The target is a DUF1877 domain-containing protein from Lysobacter.

Target sequence: MGMTWSATAVDAQRTAALLRAPQQIIETLYAGYDADKAAGRVAYLDKAWHAIHFVLNQSAWEGEPPWNWAIFGGEPVSQDPDEDAPRHVPADHVRQIAAALATLPADEFARRYDAQALADADIYPDVIWLRDGDEAKDYVVSYYAELIGFYTDAAARGDSVFTSIG

Starting minibinder sequence: MDRQRRIFRRVMREARRELGGDPQRTFLVYIRIRIKFQRYFDDHGEFDEDDEAELLRLLRAIIRD

The predicted pose of the binder on its target:
């Protein structure tokens, strides 16, 4: 069971309601997942999130806004140390992320992709980059393309985004 | 599983204490700890007192970094 990244784009009214009861956010988003997905409001990057971050930022963990916000942005909705809290990316940051990703289309992202660099940087999940060659590259690039579309649509709607790594 | 969760919670409380006031750094440390935790237990299976001490040293090195 690996660590996977997902996000839900939520309009302003629903965002306010969720933030009034932060301890219920995970359950509420889970219960509405199928409807949100059918409405095009869910991104699921599987295990590609760390490689996407690395290609965007040329670093395993660091980077500059808004590029480093694409995967690791937002603030936790809860400060409880025993909770794996989702993070909330406000609508203003969503717009900035979308604008940045629009300047790096998937084909240019693909040209930046370097399996040896990912392996050297110990990018999670560490074994697949060299082992799986072009299949791993296609896997990462296709999820990045979906991420561009997700943030573009969320920004156009004025949504905020809740993310989690589960 | 119960011991594993206690070690994880202990290290995360230490991380939050040391990195308090910097939520982004705390989050990245949390993710790095989760990755190391998963790799360690996948590699070792059974878990004794020497393994616990070594895991704590590895996780604390991530916090320091």

Every structure and outcome here reflects a computational prediction, not a laboratory result.

Problem: Binder Arg34 touches the target's Met3, forms a salt bridge with its Asp84 and hydrogen-bonds to its backbone at Ile165 and Gly166. Is the R34L variant expected to bind less well than the starting design?

Solution: Yes, weaker binding is expected. Leucine keeps only the contact with target Met3, and the missing polar bonds probably explain the decline.

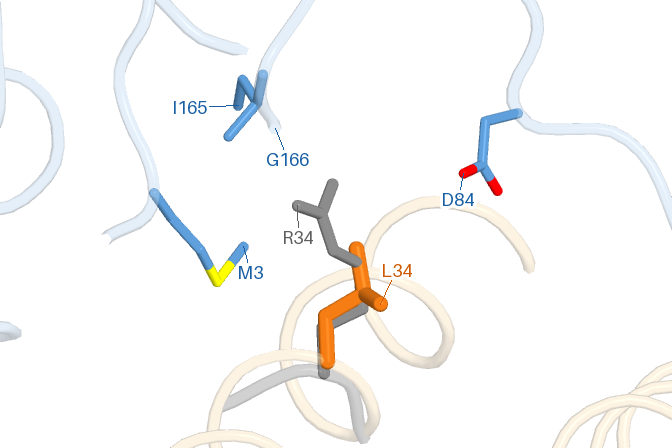
R34L beside target Met3, Asp84, Ile165 and Gly166, with the old side chain gray, the new one orange and target residues blue. Here and below, any dashes link polar atoms that lie close in one sampled model; some don't hold up in repeat predictions, and the text doesn't count them.

Problem: Binder Phe27 rests against target Phe72 and Arg87. F27P would impair recognition of the target. True?

Solution: True, predicted recognition is greatly impaired. Proline only grazes target Arg87, and binder Gln24 and Tyr30 lose their hydrogen bonds to the target. Besides removing an aromatic ring, the replacement probably distorts the binder's second helix.

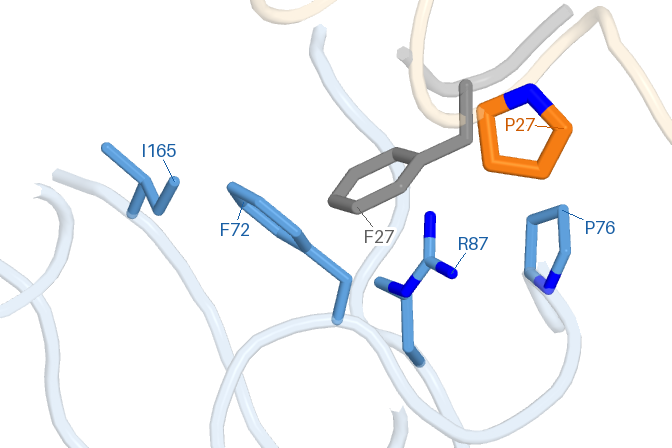
F27P with target Phe72, Pro76, Arg87 and Ile165.

Problem: Would F27N, replacing the same ring beside target Phe72 and Arg87, hurt how the binder sticks?

Solution: Yes, it is predicted to hurt. Asparagine touches target Pro76 and hydrogen-bonds to target Arg87 but leaves Phe72, while other contacts rearrange. A small polar group seems a poor substitute for aromatic packing.

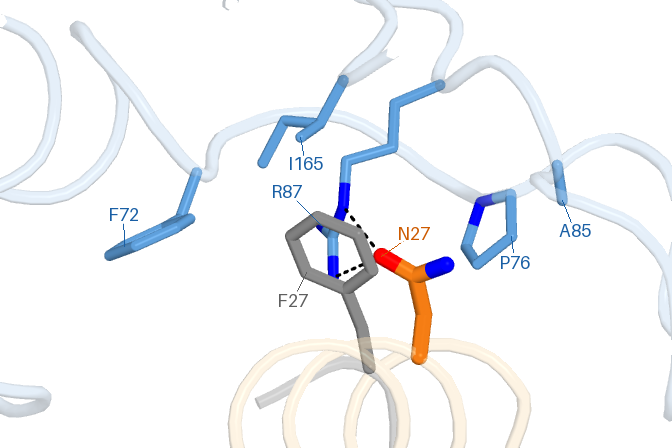
F27N with target Phe72, Pro76 and Arg87.

Problem: Binder Arg9 touches target Asp82, and binder Leu28 lies against target Trp61 and Phe72. Can you tell whether R9Y/L28W damages the interface?

Solution: Yes, binding is expected to suffer badly. The variant cannot be placed reliably on the target. Tryptophan may crowd the target's rings, but neither replacement can be blamed alone.

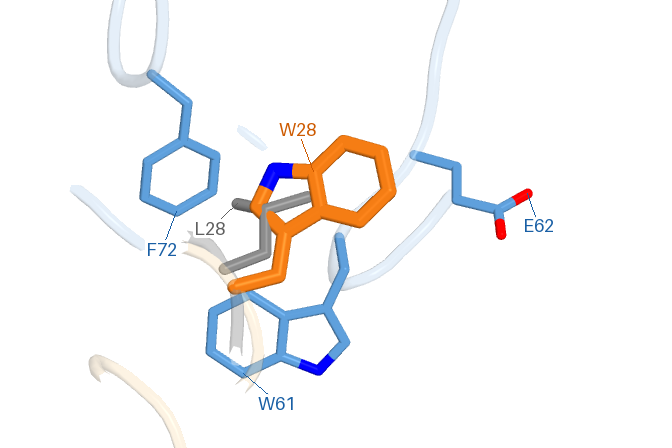
L28W with target Trp61, Glu62 and Phe72.

Problem: R34F replaces the binder arginine that meets target Met3, Asp84, Ile165 and Gly166. Is weaker binding predicted than with the current lead, still the starting design?

Solution: Yes, much weaker binding is predicted. Phenylalanine touches only target Met3, and binder Tyr30 loses its hydrogen bond to target Asp84. As with leucine, the likely problem is a side chain unable to donate hydrogen bonds.

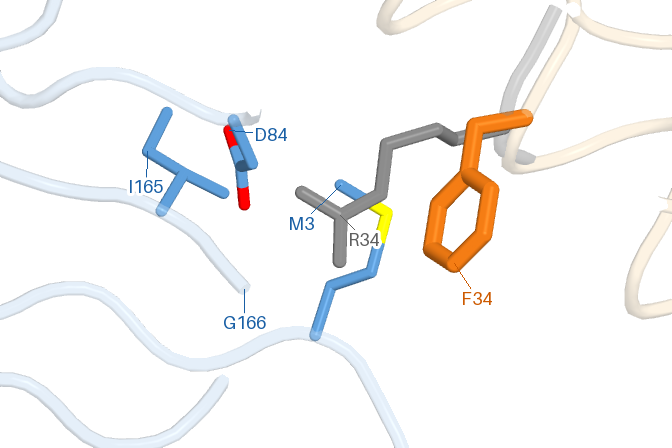
R34F with target Met3, Asp84, Ile165 and Gly166.

Problem: Binder Phe37, in the second helix, makes no lasting contact with the target. F37I would impair recognition. True?

Solution: Not true; predicted recognition improves, and this variant becomes the current lead. Isoleucine also stays off the target. Binder Arg39 gains a hydrogen bond to the backbone of target Asp122, while binder Arg9 and Leu28 part from target Asp82 and Trp61, respectively. The benefit may be indirect, through altered packing within the binder.

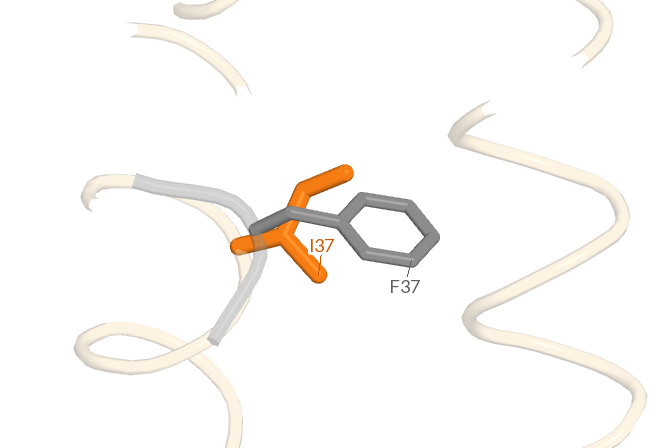
F37I, with no target residue near enough to draw.

Problem: Binder Arg39 forms salt bridges with target Asp122 and Asp126 and bonds to the former's backbone. Would R39K hurt how the binder sticks?

Solution: No, no real effect is predicted, and the current lead stays. Lysine pairs only with target Asp126, while binder Leu28 regains target Trp61. Keeping a positive charge near these aspartates may be enough.

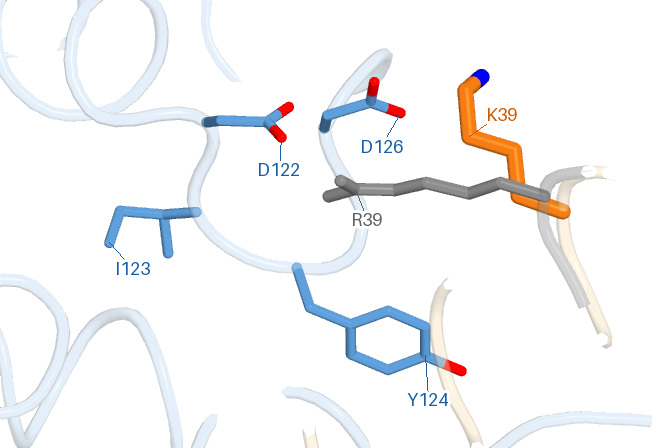
R39K with target Asp122, Tyr124 and Asp126.

Problem: In the current lead, Arg34 touches target Met3 and bonds to the target backbone at Ile165 and Gly166, while binder Gln38 bonds to the backbone of target Met1. Does R34V/Q38Y damage the interface?

Solution: Yes, modelled binding suffers severely. Both new residues touch target Met3, but those backbone bonds vanish, as does the bond from binder Tyr30 to target Asp84. This fits the earlier losses of Arg34, although Q38Y may contribute.

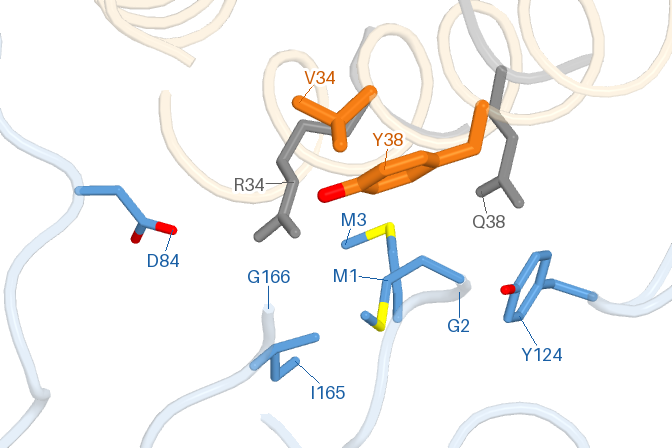
R34V/Q38Y with target Met1, Met3, Ile165 and Gly166.

Problem: Binder Arg13 has no persistent target contact, and binder Pro23 only brushes target Glu75, Pro76 and Arg87. Would R13K/P23S be expected to bind less well than the current lead?

Solution: No, comparable binding is expected, and neither replacement is kept. Serine hydrogen-bonds to target Glu75, but competition from water may leave such a bond worth little.

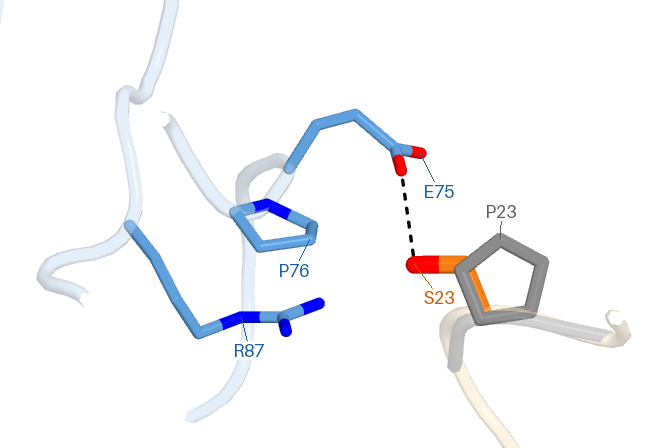
P23S with target Glu75, Pro76 and Arg87.

Problem: Binder Ile35 nestles among target Met3, Trp61 and Tyr124. I35P would impair recognition. True?

Solution: True, computed recognition is far poorer, and no dependable bound arrangement emerges. Proline lacks the backbone hydrogen that a helix uses for bonding, so it probably disrupts both the helix and its hydrophobic packing.

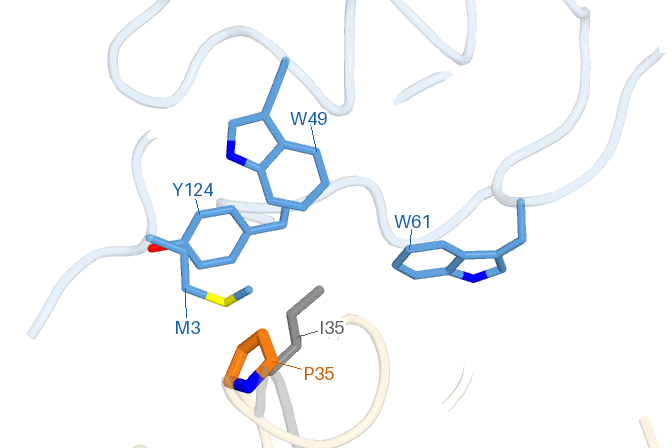
I35P with target Met3, Trp49, Trp61 and Tyr124.

Problem: Leu28 of the current lead leans on target Phe72. Would L28Q hurt how the binder sticks?

Solution: Yes, it is predicted to hurt a great deal. Glutamine touches target Trp61 and hydrogen-bonds to target Glu62, but it leaves target Phe72, whose backbone also loses its bond to binder Gln24. The new polar bond apparently cannot make up for leucine's nonpolar fit.

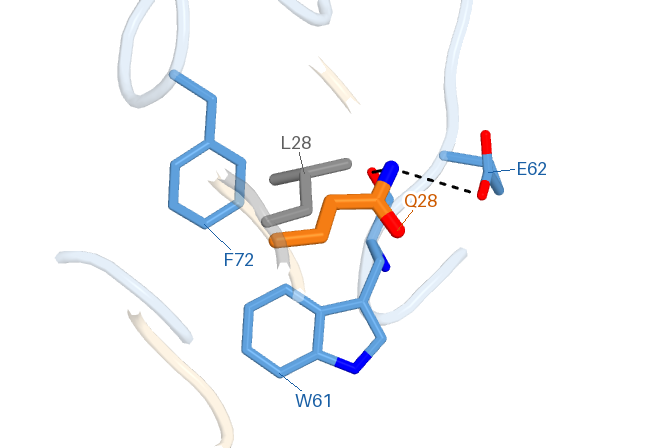
L28Q with target Trp61, Glu62 and Phe72.

Problem: Binder Arg13, in the first helix, has no regular partner on the target. Can you tell whether R13K alone damages the interface?

Solution: No, binding is expected to hold, and the current lead is unchanged. Lysine finds no partner either and preserves the charge, which probably explains the tolerance.

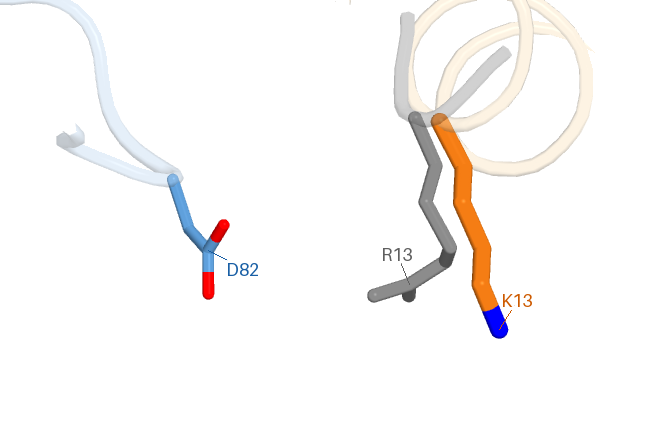
R13K with target Asp82.

Problem: Binder Arg32 lies against target Trp61. Is R32F predicted to bind less well than the current lead?

Solution: Yes, far weaker binding is predicted. Phenylalanine still touches target Trp61 and some contacts appear elsewhere, but binder Arg16 and Gln38 lose their bonds to the target backbone. Arginine may supply a cation–π attraction to the tryptophan ring, though the contacts alone do not settle this.

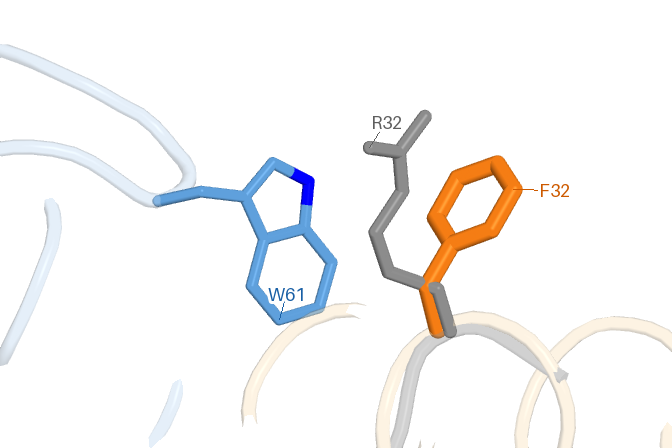
R32F with target Trp61.

Problem: Binder Pro23 skims target Glu75, Pro76 and Arg87, and binder Phe27 sits against target Phe72 and Arg87. P23T/F27Y would impair recognition. True?

Solution: Not true; predicted recognition improves, and both replacements join F37I in the current lead. Threonine hydrogen-bonds to target Glu75 and touches target Pro76, while tyrosine preserves the ring's contacts. Binder Leu28 regains target Trp61, and binder Arg39 loses its bond to the target backbone. Added contact alongside intact aromatic packing may explain the gain, but neither replacement is tested alone.

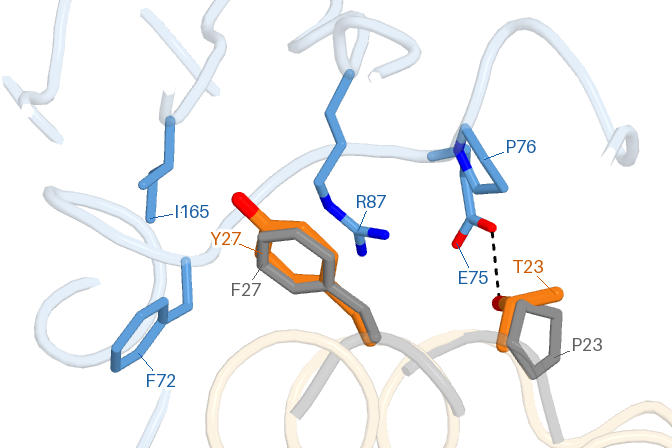
P23T/F27Y with target Phe72, Glu75, Pro76 and Arg87.

Problem: Binder Tyr27 now contacts target Phe72 and Arg87. Would Y27W hurt how the binder sticks?

Solution: Yes, it is predicted to hurt severely. Tryptophan keeps both partners and adds target Ile165, but binder Thr23 comes away from target Pro76. The larger ring may be too bulky for the helix to settle closely.

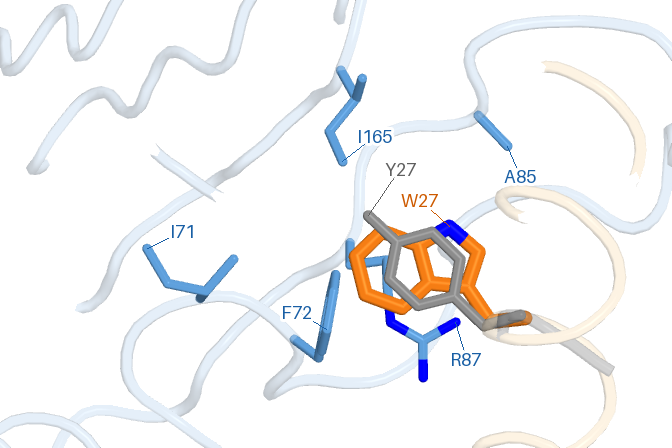
Y27W with target Phe72, Arg87 and Ile165.

Problem: Binder Phe8 and Asp51, in the first and third helices, make no sustained target contact. Does F8Y/D51Q damage the interface?

Solution: Yes, predicted binding suffers. Tyrosine just reaches target Pro81, glutamine stays off the target, and binder Arg34 loses its bond to target Gly166. The effect may be indirect and cannot be assigned to either replacement.

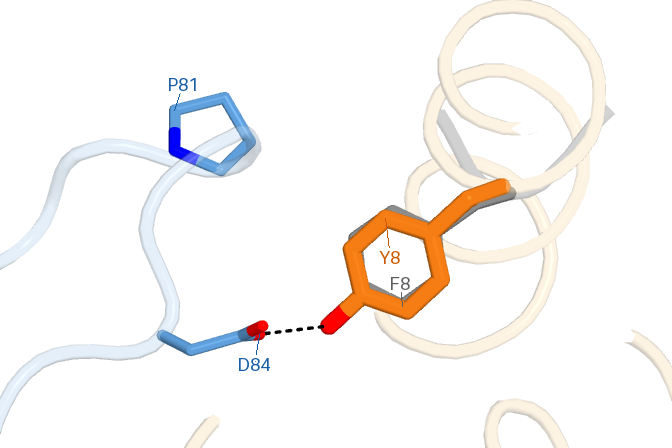
F8Y with target Pro81 and Asp84.

Problem: Binder Arg25 and Asp43, both in the second helix, lack stable target contacts. Would R25K/D43A be expected to bind less well than the current lead?

Solution: No, comparable binding is expected, and the pair is not carried forward. Neither new residue engages the target, which probably explains why little changes.

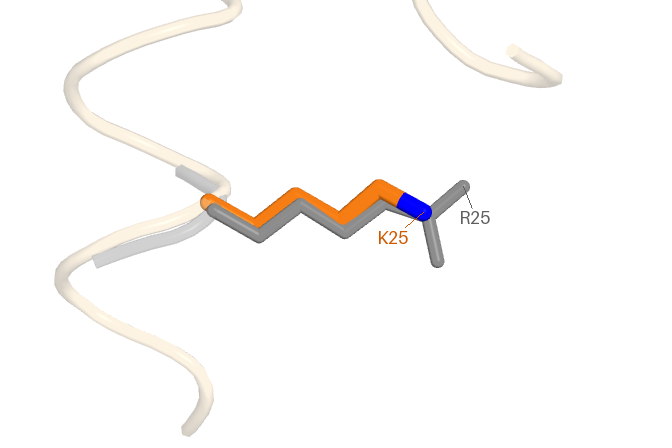
R25K, with no target residue near enough to draw.

The best design overall is P23T/F27Y/F37I, with a confidently modelled interface and better predicted binding than the starting design.

Final sequence: MDRQRRIFRRVMREARRELGGDTQRTYLVYIRIRIKIQRYFDDHGEFDEDDEAELLRLLRAIIRD

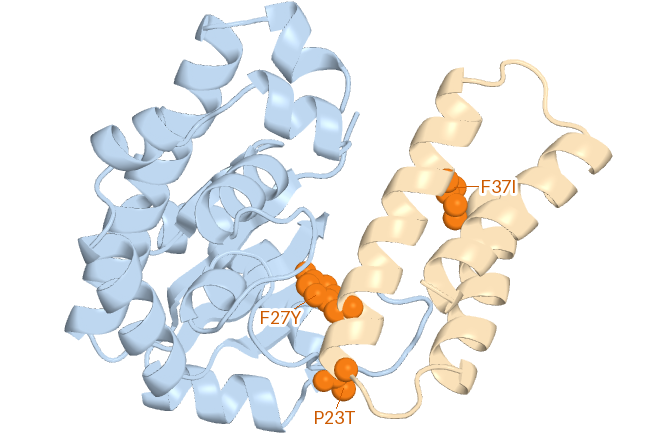
The final complex, with the target pale blue, the binder pale orange and the P23T/F27Y/F37I side chains as orange spheres.

The predictions favor a binder whose second helix carries the interface, with nonpolar side chains at its center. Binder Leu28, Ile31 and Ile35 together cover target Met3, Trp49, Trp61, Phe72, Tyr124 and Ile165. Binder position 27 suits phenylalanine or tyrosine against target Phe72 and Arg87, with tyrosine alongside Thr23 faring best. Arginine is favored at binder position 34, bonding to the target backbone at Ile165 and Gly166, and at position 32, against target Trp61.

Around this center, binder position 39 accepts arginine or lysine near target Asp126. Binder Gln24, Tyr30 and Gln38 supply hydrogen bonds, though they, like Ile31, are never varied alone. Away from the target, isoleucine is favored over phenylalanine at binder position 37.

The predictions argue against proline at binder positions 27 and 35, asparagine or tryptophan at 27, glutamine at 28, phenylalanine at 32 and nonpolar residues at 34. They also caution against judging a replacement by its new contacts without asking which existing ones it costs.